# Side-chain changes in a minibinder against a DUF7673 family protein

The target was a DUF7673 family protein from Acetobacteraceae.

Target sequence: MFTETEAFNHLLKMARGNSRGENIARDFLLWWWNEEVFGVFDFHRLVHLDGKTFKAIFDLSREIFLWPTTYPSVDGDFYSGLQELALWELERRGKSSS

Starting binder: GLRELLENIPNMTKDEFVSIVSNESSLAENKQAAKIAFIYVADILEENGSLSDDNAELLKVINKIMRGEKLSEFSEKDQELFFKGVREKWKRQQ

Structure prediction before any mutation:
């Protein structure tokens, strides 16, 4: 079982790549960060993941989705990691559209 | 809202659950229930090493709820799958 931090770091490490599993990890983290901006995540995509990445999403989800779950305890590393990813993705989308 | 629904779910019929989710609960609350059902599916996968056909279908139901589709318009089977997923996860949490 991954700890919350291990799961997040695994997914964040994958999020800037371009393979199918990397795109899924990125879309999951960005959906978690800001669904309004980045869109609803399609949970059926998880059937395509290797076991390590699926387990990371599951272990993180257990910490952030369980009732009566508040938002996960977010330290500066989670916020800065997600914020950097979000800015990276917005810049990437801007380059594609221009 | 959702907390009250979950506290009462052991004594609720599927039709009562569907009515509340379709007519009373907010979209945000319904998405939270879908996330609970996802954790149920993930727990079963971890325990069993594979997904049954019913649990794979439940993932599709979860996606429909996440997109804002109305549970009362789903098939009886899909309504029962969602109800079971939320109820069983809640029971395990207690």
């Amino acid at each position: 079982m991954f700890t919350e931090t291990e799961a997040f770091n695994h997914l964040l490490k994958m999020a800037r790549g371009n393979s199918r599993g990397e795109n899924i990890a990125r879309d999951f983290l960005l959906w978690w960060w800001n669904e309004e901006v980045f869109g609803v995540f399609d949970f059926h995509r998880l059937v395509h993941l290797d076991g390590k990445t699926f387990k990371a999403i599951f272990d993180l989800s257990r910490e952030i989705f369980l009732w009566p779950t508040t938002y996960p305890s977010v330290d500066g590393d989670f916020y800065s990691g997600l914020q950097e990813l979000a800015l990276w993705e917005l810049e990437r989308r801007g380059k594609s559209s221009s | 809202g959702l907390r009250e629904l979950l506290e009462n779910i052991p004594n609720m019929t599927k039709d009562e659950f569907v009515s509340i989710v379709s007519n009373e609960s907010s979209l945000a609350e319904n998405k939270q229930a879908a996330k609970i059902a996802f954790i149920y599916v993930a727990d079963i996968l971890e325990e069993n090493g594979s997904l049954s056909d019913d649990n794979a279908e439940l993932l599709k139901v979860i996606n429909k709820i996440m997109r804002g589709e109305k549970l009362s318009e789903f098939s009886e089977k899909d309504q029962e799958l969602f109800f079971k997923g939320v109820r069983e996860k809640w029971k395990r949490q207690q």

All structures and outcomes here were computed, and none was measured in an experiment.

The first mutant was A42F, in helix 3 of the binder, where the alanine rested against the target's F58. The result was a loss of predicted affinity relative to the starting design, which remained the parent. The mutant could not be placed on the target with confidence, so its contacts were unknown. Probably the helix lay too close to the target here to admit an aromatic ring.

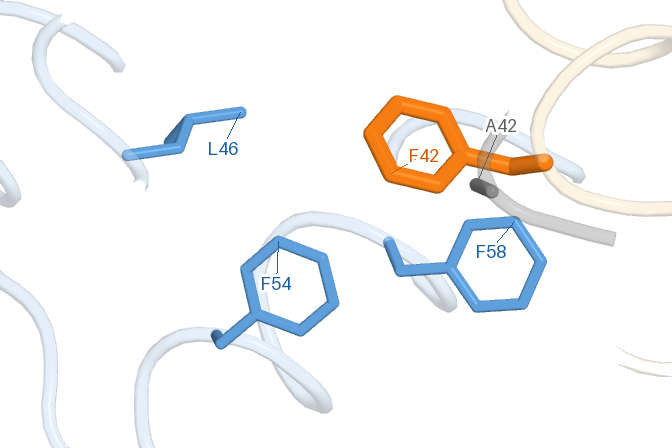
A42F beside target residues L46, F54 and F58, with the old side chain in gray, the new one in orange and the target's residues in blue. These views use one predicted model apiece and draw its polar contacts as dashes; the text goes by what most predictions agree on, which may be fewer bonds.

N63T changed an asparagine in binder helix 4 that hydrogen-bonded to the target's D42 and to the backbone of F43, and also leaned on F43. The predicted effect on binding was strongly favorable, and this mutant became the parent. Threonine kept the backbone hydrogen bond and now packed against D42. Binder L59 gained contact with target F43 and binder R67 with target V40, while binder R3 left target W67. The compact threonine may have let helix 4 settle more snugly while still satisfying the target's backbone.

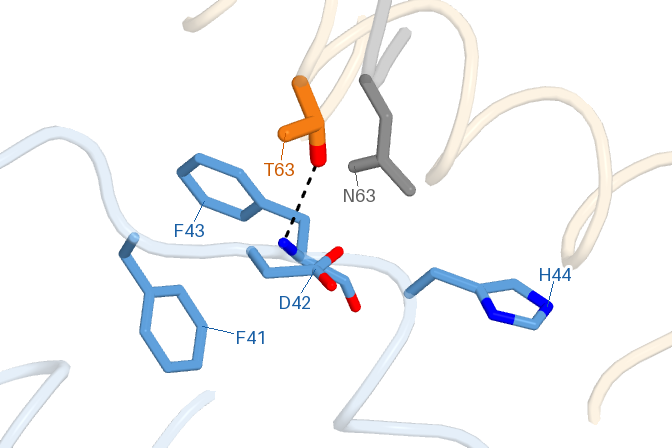
N63T with target residues F41, D42, F43 and H44.

M66R, further along helix 4, replaced a methionine that lay against the target's W31 and F43. In the modelled complex, the mutant bound far less favorably than the parent, and it was dropped. No reliable binding arrangement emerged. Methionine is flexible and nonpolar, a good match for aromatic rings, and putting a charge in that sheltered spot was probably costly.

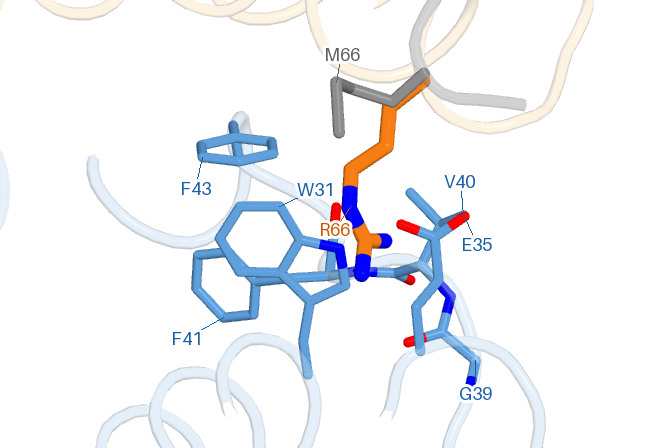
M66R laid onto the parent's pose, with target residues W31, E35, G39, V40, F41 and F43.

K31G removed a lysine in binder helix 3 that formed a salt bridge with the target's E35. Once it was in the sequence, predicted affinity was lower, so the parent stayed. Glycine made no lasting contact with the target. The missing charge pair was a likely cause, though glycine's tendency to loosen helices may have contributed.

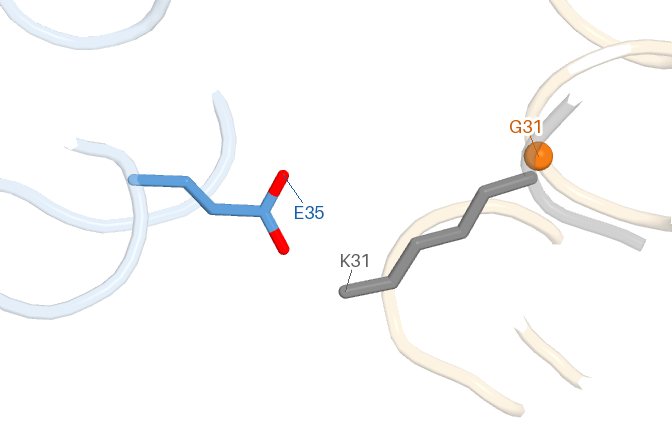
K31G with target residue E35.

K35Y/A42M made two changes in helix 3. The lysine had lain along the target's W31 and F65, while the alanine touched target F58 and hydrogen-bonded through its own backbone to target R62. The pair brought a loss of predicted affinity and was not kept. The tyrosine only grazed target P72, and the methionine packed against target F54 and F58. Binder E46 and M66 gained contacts with target F58 and V40, respectively, but binder F38 lost target F58 and F65, and binder I39 also lost F65. The larger side chains may have displaced the middle of the helix, although neither could be blamed alone.

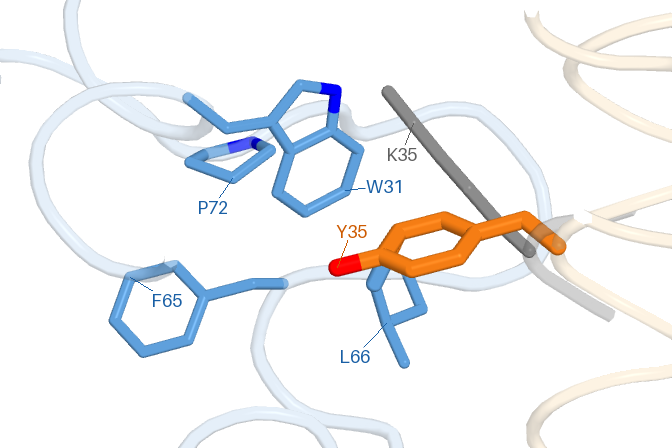
K35Y with target residues W31, F65, L66 and P72.

M66G stripped away the helix 4 side chain that contacted the target's W31 and F43. Its computed effect on binding was strongly unfavorable, and the parent was retained. The mutant had no dependable position on the target. Since glycine and arginine both fared so poorly, an unwelcome charge could not be the whole explanation. More likely, the methionine's nonpolar packing was itself important.

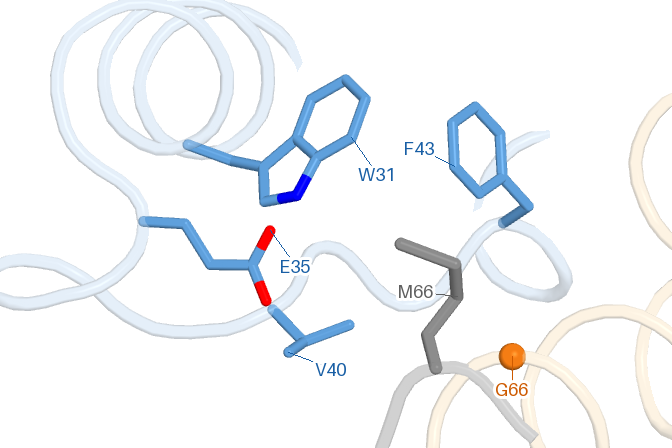
M66G with target residues W31, E35, V40 and F43.

I39L altered a residue in the middle of helix 3 that touched the target's S61, R62 and F65. Modelled with the target, this mutant bound more favorably than the parent and took its place, carrying N63T along. Leucine touched the same target residues, and binder M66 gained a contact with target V40. Leucine branches further from the backbone than isoleucine and suits helices better, so it may have offered an easier fit to the same surface.

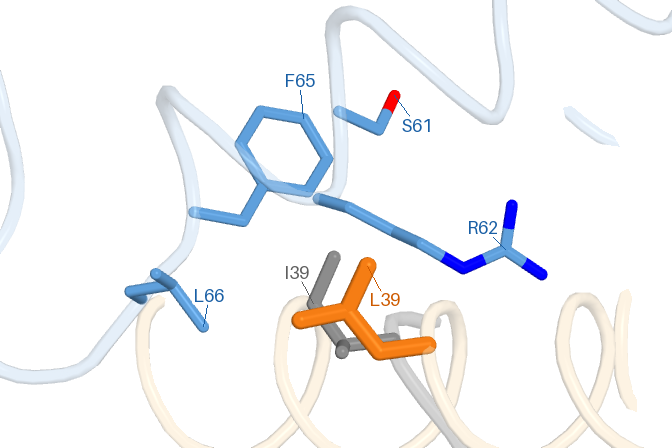
I39L with target residues S61, R62, F65 and L66.

K31M/E46A replaced charged residues at opposite ends of helix 3, where the lysine paired with the target's E35 and the glutamate with the target's R62. With both changes in place, expected affinity was far lower, and the mutant was set aside. Methionine only brushed E35, alanine had no consistent partner, and binder M66 lost target V40. The salt bridges probably helped hold the helix in register. That agreed with K31G, but the share due to E46A was not isolated.

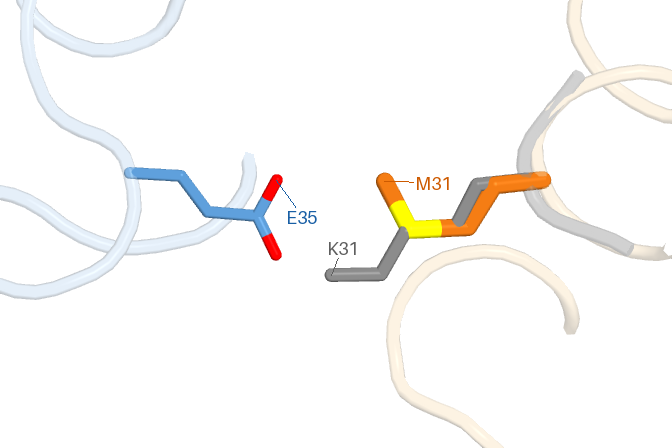
K31M with target residue E35.

L45V/L51F changed a helix 3 leucine that touched the target's F54 and F58, and a leucine in the following loop that touched the target's V47. The result was a gain in predicted affinity, and both changes joined the parent. Valine kept the contacts with F54 and F58, while the new phenylalanine reached target L46 and F58 as well as V47. Binder L59 picked up target H44, and binder E46 came near target D59, a potentially repulsive pairing of negative charges. The ring plausibly covered more of this hydrophobic patch, with the smaller valine leaving it room, but neither change was tried separately.

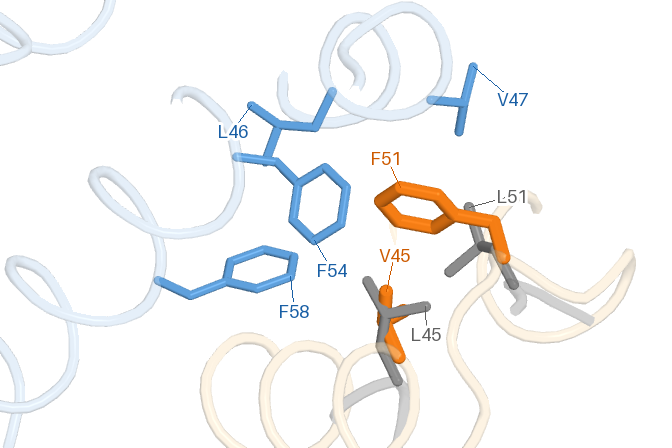
L45V/L51F with target residues L46, V47, F54 and F58.

L59I swapped a helix 4 leucine, which sat against the target's F43 and H44, for its isomer. The predicted effect was unfavorable for binding, so leucine stayed. Isoleucine still touched both residues, but binder F51 lost target F58 and binder I62 lost target F43. Moving the branch toward the backbone may have disturbed the packing of these neighbors.

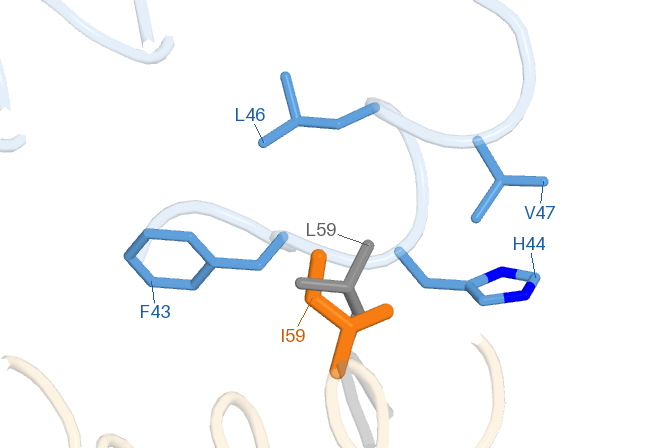
L59I with target residues F43, H44, L46 and V47.

L59E put a glutamate in place of the same leucine beside target F43 and H44. In the computed complex, it bound less favorably than the parent and was not carried forward. The direct contacts again survived, and binder F51 again lost target F58. A charge next to a nonpolar patch may have carried its own cost, but the resemblance to L59I suggested that leucine's shape mattered too.

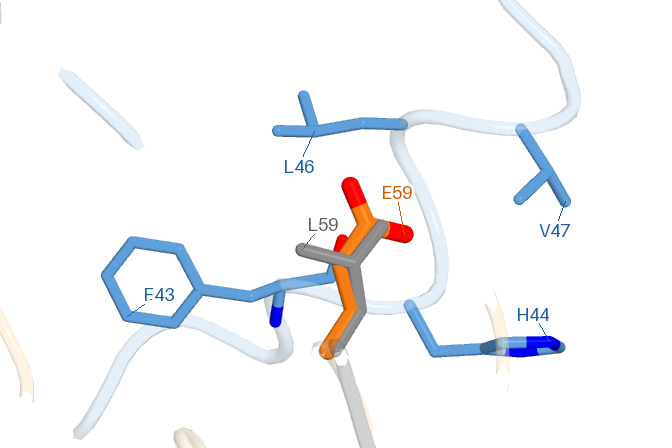
L59E with target residues F43, H44, L46 and V47.

R3L changed an arginine in binder helix 1 that leaned on the target's W67 in this parent. With leucine there, predicted affinity was essentially unchanged, and the parent stood. The leucine had no persistent target contact, and the hydrogen bond from binder Q32 to target T69 disappeared. Neither interaction seemed to contribute much.

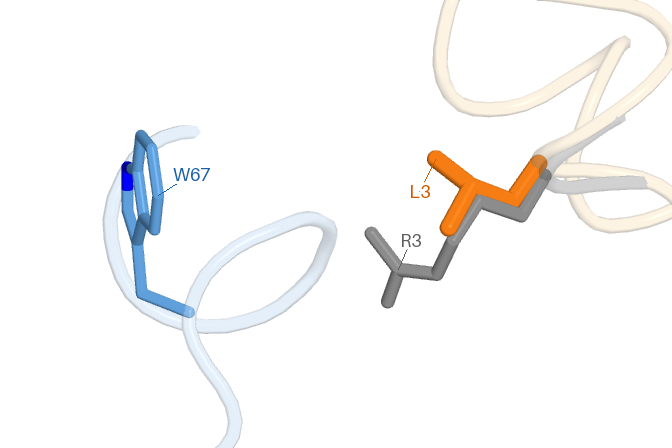
R3L with target residue W67.

R3I replaced the same arginine, next to target W67, with isoleucine. Predicted affinity came out about level with the parent, which was kept. Isoleucine likewise found no stable partner, and binder Q32 again lost its bond to target T69. Position 3 appeared to be peripheral, with little to gain from a more hydrophobic side chain.

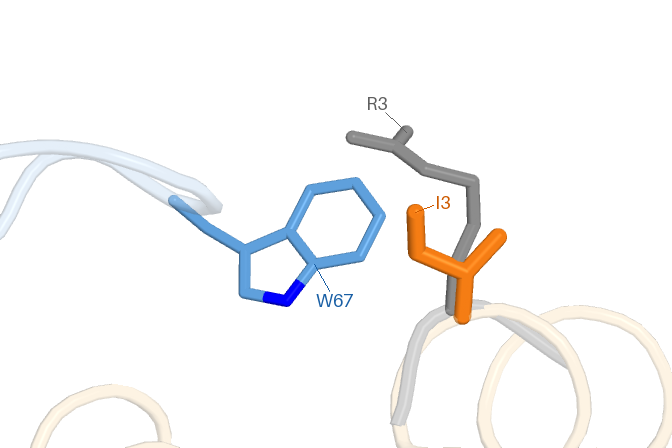
R3I with target residue W67.

L39A shortened the helix 3 leucine, which by now touched the target's S61, R62, F65 and L66. The modelled effect on binding was unfavorable, and the change was discarded. Alanine made only glancing contact with L66. Binder F51 gained target F54 and binder K89 gained target L66, while binder R3 and Q32 lost target W67 and T69, respectively. Alanine was probably too short to fill the space that leucine had occupied.

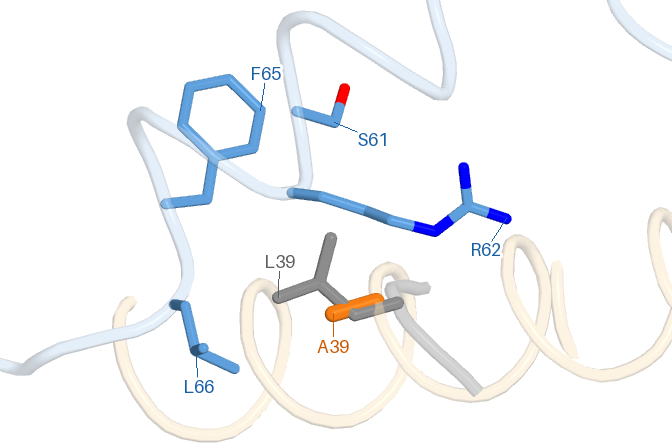
L39A with target residues S61, R62, F65 and L66.

L59W/K60H changed adjacent residues in helix 4, where the leucine touched the target's F43 and H44 and the lysine also touched H44. In the predicted complex, this mutant bound far less favorably than the parent and went no further. Tryptophan kept only F43, and histidine just skimmed target D42. Over in helix 3, binder Q32 and A42 lost their hydrogen bonds to target T69 and R62, respectively, and binder F38 lost target F58. Such distant losses suggested that the whole binder had shifted. Tryptophan's bulk was a plausible cause, though the histidine could have played a part.

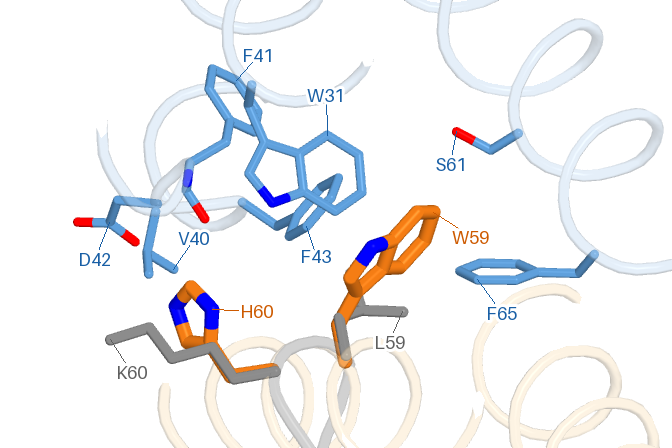
L59W/K60H with the parent laid onto the mutant's pose, showing target residues W31, V40, F41, D42, F43, S61 and F65.

K60N/Q93L replaced the helix 4 lysine that touched the target's H44 and a helix 5 glutamine that touched the target's L66. Once both were in the sequence, expected affinity was about the same, and the parent remained. Asparagine kept the H44 contact, the new leucine did not engage the target steadily, and binder L39 lost target L66. Both positions seemed tolerant, although opposing effects could have cancelled.

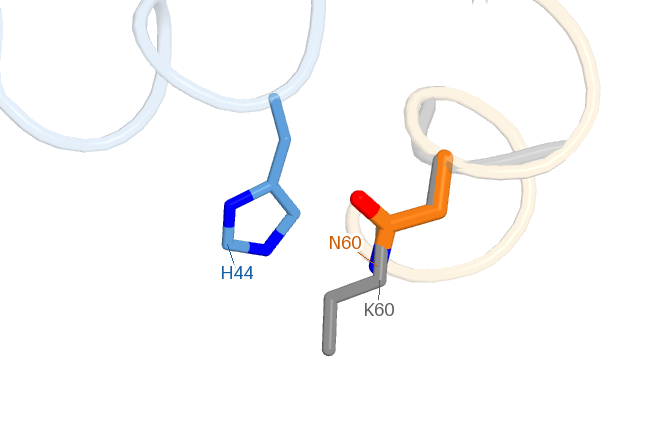
K60N with target residue H44.

The best design overall carried I39L/L45V/L51F/N63T. It was predicted to bind far better than the start, and its interface was modelled with confidence.

Final binder: GLRELLENIPNMTKDEFVSIVSNESSLAENKQAAKIAFLYVADIVEENGSFSDDNAELLKVITKIMRGEKLSEFSEKDQELFFKGVREKWKRQQ

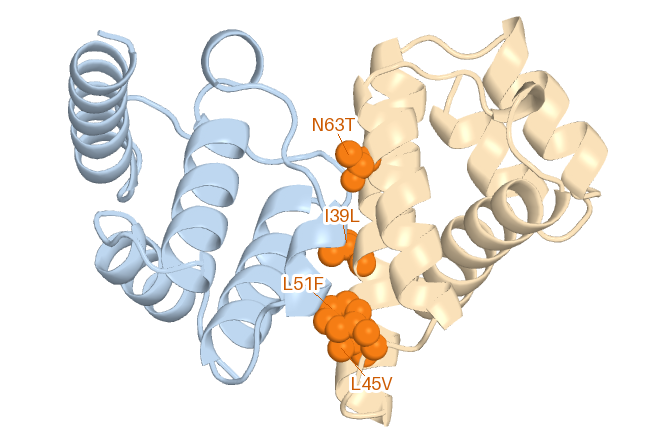
The whole final complex, with the target in pale blue, the binder in pale orange and the side chains changed by I39L/L45V/L51F/N63T as orange spheres.

Against this target, the predictions favored close nonpolar packing from binder helices 3 and 4 and the loop between them. In helix 3, that meant F38 against the target's F43, F58 and F65, a leucine at 39 against target S61, R62, F65 and L66, and a small alanine at 42. Valine at 45 together with phenylalanine at 51 suited the patch formed by target L46, V47, F54 and F58. Helix 4 did best with leucine at 59, a threonine at 63 bonded to the backbone of target F43, and methionine at 66 against target W31 and V40. Around this core, the predictions favored complementary charges, with binder K31 facing target E35 and binder D43 and E46 facing target R62.

Binder position 3, and probably 60 and 93, allowed more freedom. The changes to avoid, by these predictions, were adding bulk at 42, shrinking 39, changing the shape or charge of 59, putting a charge or a gap at 66, and removing the salt bridges at the ends of helix 3.